How do you grip a protein surface where a few greasy side chains lie scattered among arginines and polar backbone groups? Covering the greasy parts means displacing water from their neighbours, which then need new partners. That is the problem posed by this PilZ domain-containing protein from Candidatus Manganitrophaceae.

The target sequence: MQEERREDQRSTFHLRTEVLPREGKTQINLLRANIGFGGIGGFTRDEVEGLGLTDIRVYFSQRSGELKSETVSGKIVWEKQDGNFRALGISFSALTHKEHPLLISYLQYADQFD

The starting design, a 70-residue minibinder: PVKIEVYPDGNDVLLNVELENGQLLSVEYYDPGLSKKTDEEIKQRAIRETRRAMKKHGLADPKSAIVTIQ

Folding the sequences together gives this model.
């Protein structure tokens, strides 16, 4: 049991995600973001200066090599210490196809494999 | 080169791997005795684990790597 756990590796691709709290608070870079239609769960080594309203910038790689980003409004709804990381949960405001076409496409694609 | 950031947490390790095409790959593993290892030993394990993860995802071995411990 212990040796089996010691040999396990998990790996996954994820989107670069920046949390931009409002009112001049420090930007938070997520190390691993799990993104769904309702929001984001993730981890950081950055300072989390409390709960509340935030923007979230998500980056998408294009075939040209260009990065495009989309910004979604949301709220940091919880945070906790998890070892040397800060874990946090973020809820989205409503996603719209006009403003978030890449994110919606990503979520629809991911959903068909779940 | 592939950029590997190593985030130790006790004996648990999280790698944030930026591939040459800009994609981010998250790699997690357990490294017993991590606190007793040198930085070089930690970096070499991170390179091996990155290669293993890339193989699992159908990627070729990286030509070179830049490894930093956070």

The binder lays its third strand alongside a target strand, with its other strands and a helix helping on either side. Every structure and binding outcome here comes from a model, not a measurement. Each round builds on the best design so far and is compared with it.

## Round 1: Ser26 and Tyr30

Putting proline in place of the binder's Ser26 and asparagine in place of Tyr30 makes predicted binding much weaker. Ser26 forms a backbone hydrogen bond with target Thr12, and proline, which has no amide hydrogen, loses it. Position 30 makes no lasting contact either way, so disrupted strand pairing is the likely cause.

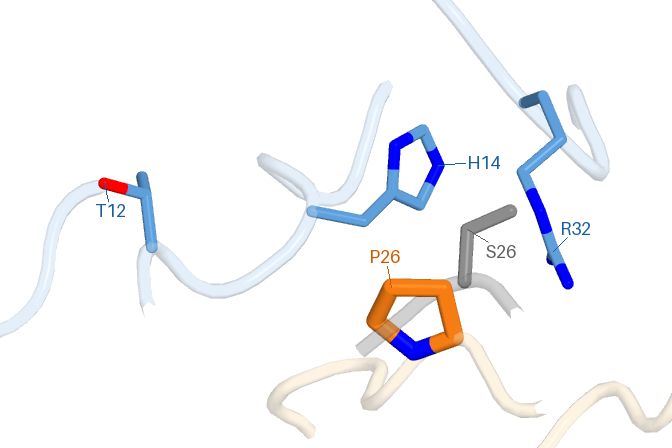
Proline in place of Ser26 near target Thr12, His14 and Arg32, with the old side chain gray, the new one orange and the target blue. Only one of the repeated predictions is pictured each time, with dashes for its possible hydrogen bonds; the text goes by what most predictions agree on, which may be fewer bonds.

## Round 2: Pro8 and Glu49

With aspartate in place of Pro8 and methionine in place of Glu49, the binder is expected to prove roughly equivalent. Asp8's backbone gains a hydrogen bond to target Asn84, while Met49 merely rests against target Gln9, which the glutamate hydrogen-bonds. Gain and loss may cancel, and neither substitution is kept.

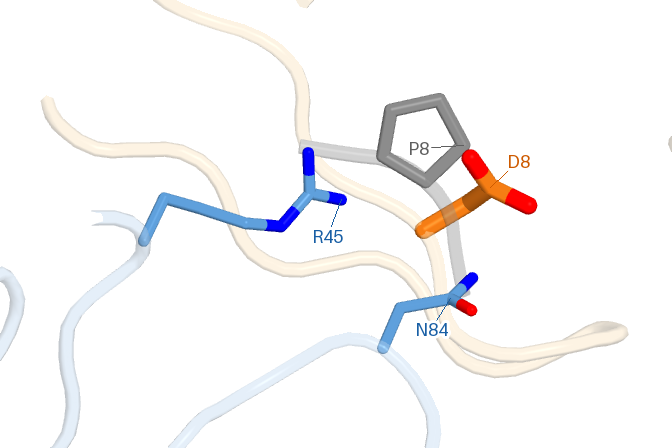
Aspartate in place of Pro8, with target Arg45 and Asn84.

## Round 3: Asp9, Ser26 and Tyr30

The variant with asparagine in place of Asp9, alanine in place of Ser26 and glutamate in place of Tyr30 shows essentially unchanged predicted binding. Asn9 still bonds to target Asn84's backbone, and alanine, unlike proline, preserves the pairing with target Thr12. Glu30 nears the like charge of target Asp8 without evident cost. The starting design stays.

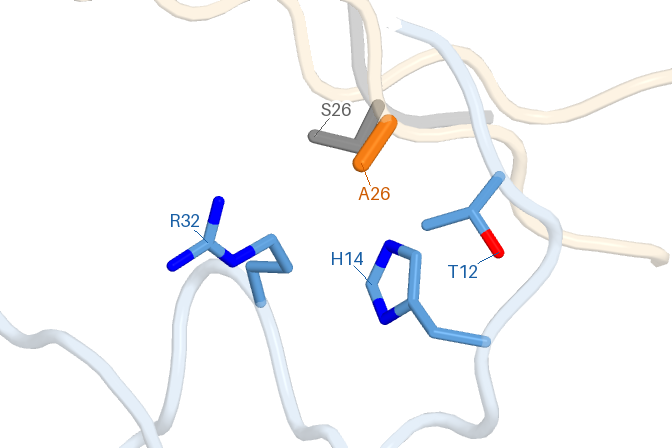
Alanine in place of Ser26, with target Thr12, His14 and Arg32.

## Round 4: Leu24, Leu25 and Tyr29

For lysine in place of Leu24, arginine in place of Leu25 and phenylalanine in place of Tyr29, the model reports severely impaired binding. Position 24 loses its backbone bond to target His14, and position 25 its contact with target Thr12. Position 29 stays marginal. Positive charges probably suit neither target Arg16 nor the ring of target Phe13 as well as the leucines do.

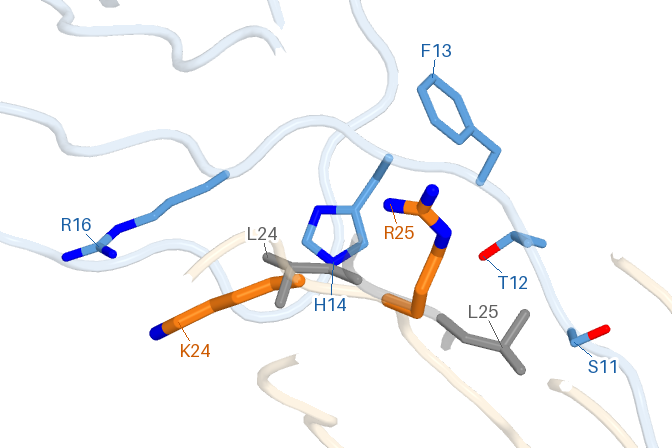
Lysine and arginine in place of Leu24 and Leu25, along target Ser11 to His14 and Arg16.

## Round 5: Glu49 and Arg52

The model says threonine in place of Glu49, with lysine in place of Arg52, strengthens the interface. Lys52 settles against target Gln9, which the arginine only brushes, but Thr49 gives up the glutamate's hydrogen bonds there. Binder Ser26 gains a hydrogen bond to target His14. These mixed changes offer no clear explanation. Both substitutions carry forward.

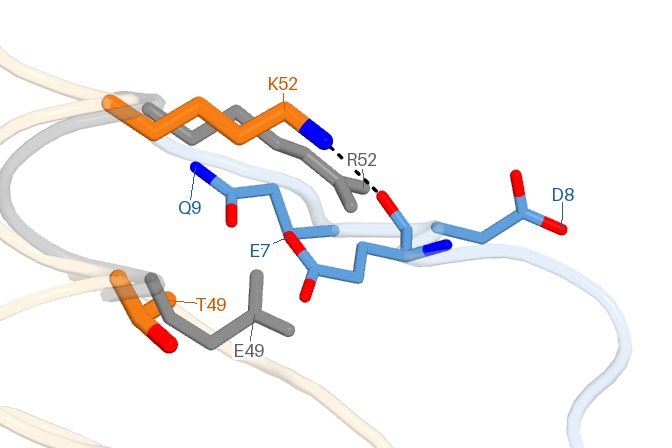
Threonine and lysine in place of Glu49 and Arg52, with target Glu7, Asp8 and Gln9.

## Round 6: Leu14 and Lys52

Arginine in place of both Leu14 and Lys52 makes modelled binding much weaker. The binder's Leu14 nestles among target Leu31, Arg32 and Phe85, whereas Arg14 loses that packing and brings its charge close to Arg32. This repulsion plausibly outweighs Arg52's new salt bridge with target Glu4.

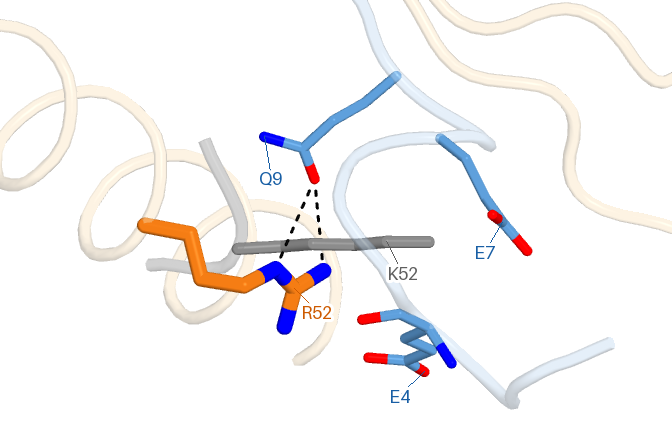
Arginine in place of Lys52, with target Glu4, Glu7 and Gln9.

## Round 7: Leu14 and Tyr29

With threonine in place of Leu14 and arginine in place of Tyr29, the binder is predicted to be far inferior. Short, polar Thr14 leaves target Leu31 and Arg32 and only grazes Phe85. Arg29 gains contact with target Gln9, apparently too little to compensate.

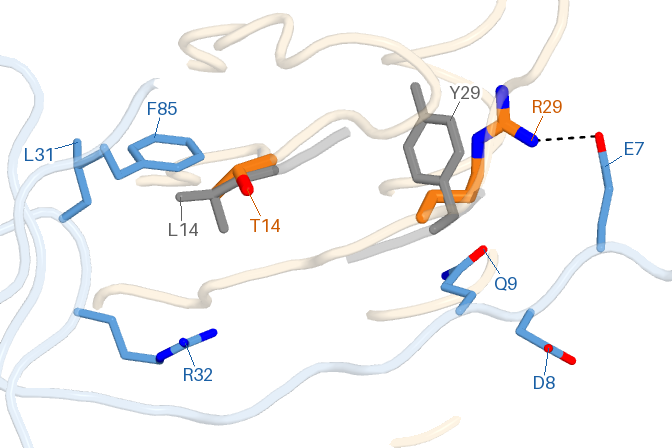
Threonine and arginine in place of Leu14 and Tyr29, with target Gln9, Leu31, Arg32 and Phe85.

## Round 8: Asn16, Ser26 and Lys36

The variant with glutamine in place of Asn16, tyrosine in place of Ser26 and aspartate in place of Lys36 shows better predicted binding. Tyr26 keeps the pairing with target Thr12, spreads across target His14, Leu31 and Arg32, and hydrogen-bonds to Arg32's backbone. Gln16 draws away from target Leu31, and position 36 remains outside the interface. The tyrosine looks the likeliest contributor, though it is not tested alone. All three carry forward.

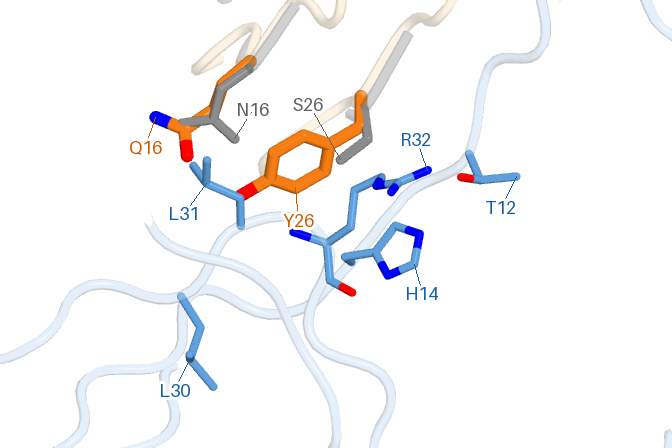
Tyrosine and glutamine in place of Ser26 and Asn16, with target Thr12, His14, Leu31 and Arg32.

## Round 9: Tyr7 and Leu14

For methionine in place of Tyr7 and valine in place of Leu14, the model reports impaired binding. Met7 retains the tyrosine's contacts with target Leu31, Arg45 and Phe85. Val14 touches Phe85 but lets go of Leu31 and Arg32, suggesting that reach matters here as well as greasiness.

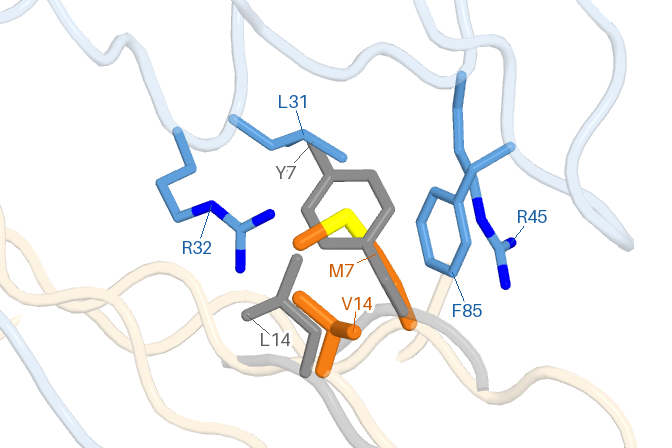
Methionine and valine in place of Tyr7 and Leu14, with target Leu31, Arg32, Arg45 and Phe85.

## Round 10: Leu14 and Gln70

The model says threonine in place of Leu14, with phenylalanine in place of Gln70, weakens the interface. Thr14 again abandons target Leu31 and Arg32, while position 70 only skims target Arg45 before and after. The recurring loss points to the missing leucine.

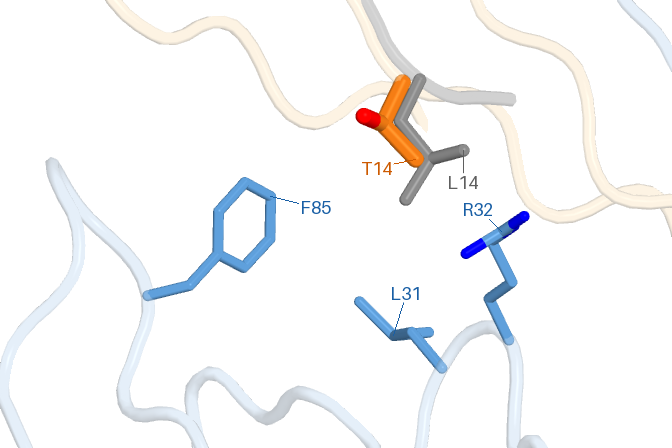
Threonine in place of Leu14, with target Leu31, Arg32 and Phe85.

## Round 11: Pro8 and Leu24

Glutamine in place of both Pro8 and Leu24 makes predicted binding much weaker. Gln8 stays peripheral, and Gln24 keeps both the backbone bond to target His14 and the contact with target Arg16. Binder Leu14 and Tyr26 slip off target Leu31, but the local contacts do not explain so large a drop.

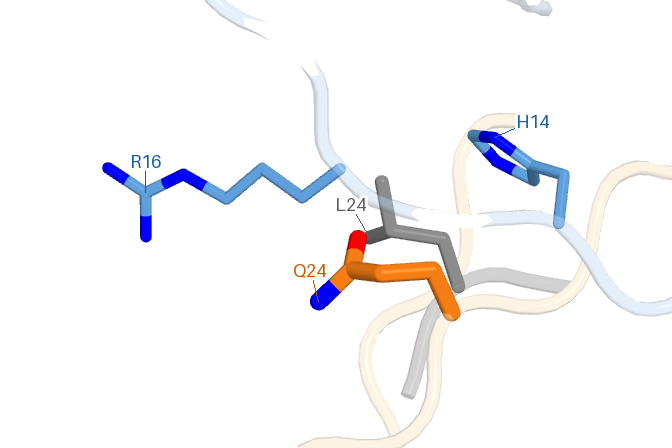
Glutamine in place of Leu24, with target His14 and Arg16.

## Round 12: Tyr7 and Glu28

With arginine in place of Tyr7 and aspartate in place of Glu28, the binder is expected to be far inferior. Arg7 loses target Leu31 and Arg45, the latter perhaps through charge repulsion. Asp28 keeps the salt bridge to target Arg32 but, being shorter, no longer lies against it. Either could be responsible.

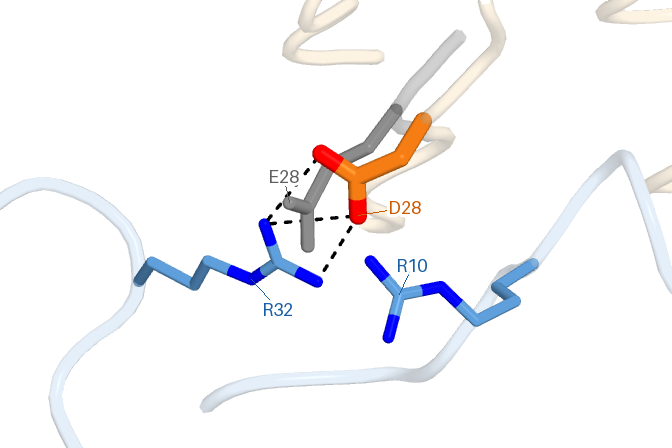
Aspartate in place of Glu28, with target Arg10 and Arg32.

## Round 13: Tyr30 and His57

The variant with glutamate in place of Tyr30 and leucine in place of His57 shows about the same modelled binding. Leu57 loses the histidine's hydrogen bonds to target Ser11 but still covers target Phe13, so those bonds seem dispensable. Position 30 makes no lasting contact. Neither substitution is kept.

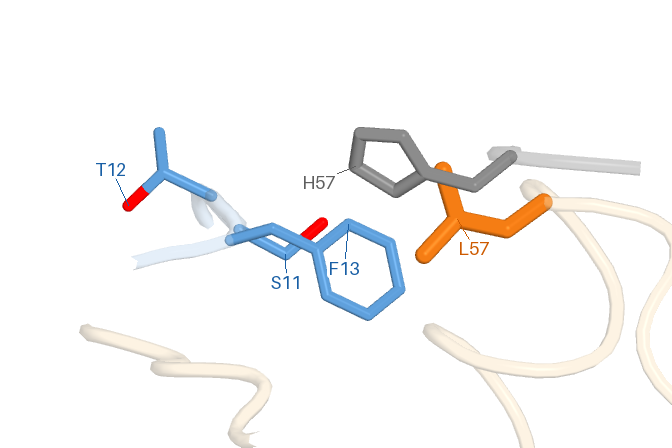
Leucine in place of His57, with target Ser11, Thr12 and Phe13.

## Round 14: Asn21 and Leu24

For phenylalanine in place of Asn21 and glycine in place of Leu24, the model reports severely impaired binding. It cannot place the binder reliably, so there are no new contacts to read. Glycine removes the side chain lying against target Arg16 and may loosen the pairing strand, though the bulky ring at 21 could also interfere.

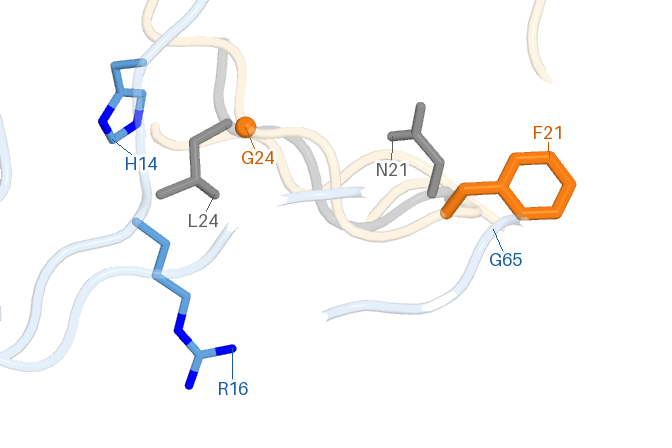
Glycine and phenylalanine in place of Leu24 and Asn21, with target His14, Arg16 and Gly65.

## Round 15: Val27 and Glu28

The model says glycine in place of Val27, with lysine in place of Glu28, greatly weakens the interface. Gly27 loses valine's packing against target Gln9 and Ser11. Lys28 keeps the backbone bond to target Arg10 but forfeits the salt bridge with target Arg32. Added flexibility and reversed charge probably both hurt.

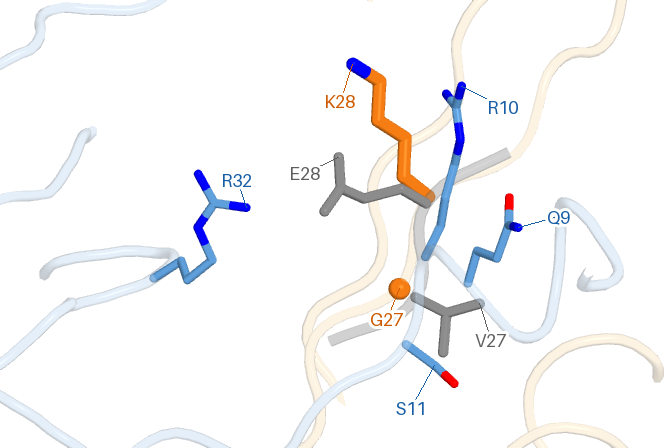
Glycine and lysine in place of Val27 and Glu28, with target Gln9, Arg10, Ser11 and Arg32.

## Round 16: Asp9 and Leu25

Alanine in place of Asp9, with glutamate in place of Leu25, makes predicted binding much weaker. Ala9 loses the hydrogen bonds to target Asn84. Glu25 loses target Thr12 and sets a charge against target Phe13. Together with round 4, this suggests that position 25 dislikes either charge.

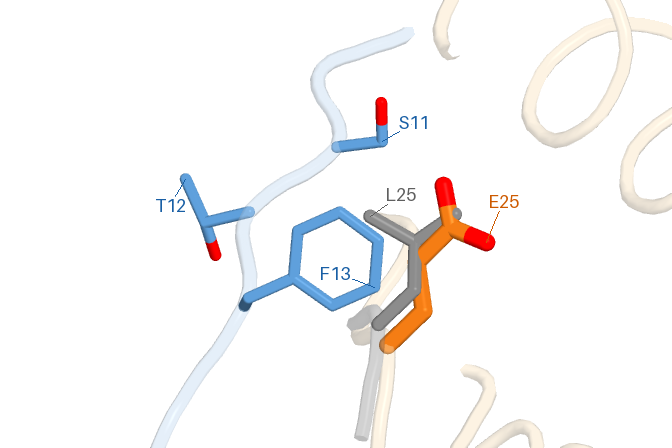
Glutamate in place of Leu25, with target Ser11, Thr12 and Phe13.

## Round 17: Gly22 and Thr49

With histidine in place of Gly22 and glutamate in place of Thr49, the binder is predicted to be superior. His22 rests against target Leu67, which glycine hardly reaches. The restored Glu49 hydrogen-bonds to target Gln9 again, as does binder Lys56. Either substitution could drive the gain, and both are kept.

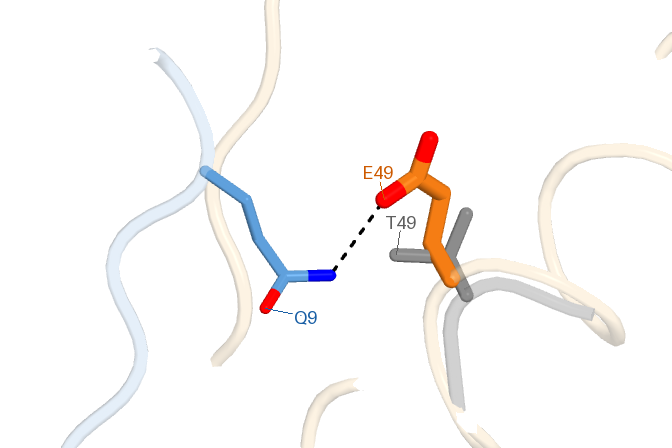
Glutamate in place of Thr49, with target Gln9.

## What this target wants

The round 17 design is the best overall, with a confidently modelled interface and far stronger predicted binding than the start. It carries Gln16, His22, Tyr26, Asp36 and Lys52.

Its sequence: PVKIEVYPDGNDVLLQVELENHQLLYVEYYDPGLSDKTDEEIKQRAIRETRKAMKKHGLADPKSAIVTIQ

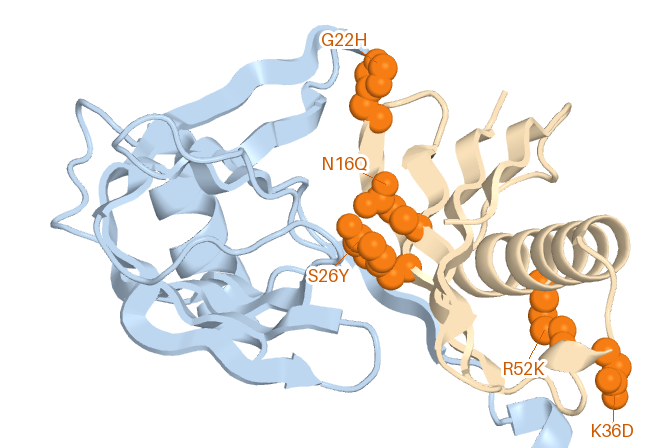
The final complex, with the target pale blue, the binder pale orange and side chains that differ from the start as orange spheres.

Because substitutions come in groups, single-position preferences are inferences. The predictions favor an unbroken binder strand whose positions 24, 26 and 28 pair with target His14, Thr12 and Arg10. Along it, they favor leucines at 24 and 25, tyrosine spanning the target surface at 26, valine at 27 and glutamate at 28 to meet target Arg32.

Beside that strand, they favor leucine at binder position 14 and a large uncharged residue at 7 against target Leu31, plus a hydrogen-bonding residue at 9 for target Asn84. His22 over target Leu67, and Glu49 and Lys52 around target Gln9, complete the favored arrangement, while binder positions 30 and 57 appear tolerant.

They disfavor proline or glycine within the paired stretch, a shorter side chain at 14, charge against target Phe13, and positive residues facing the target's arginines.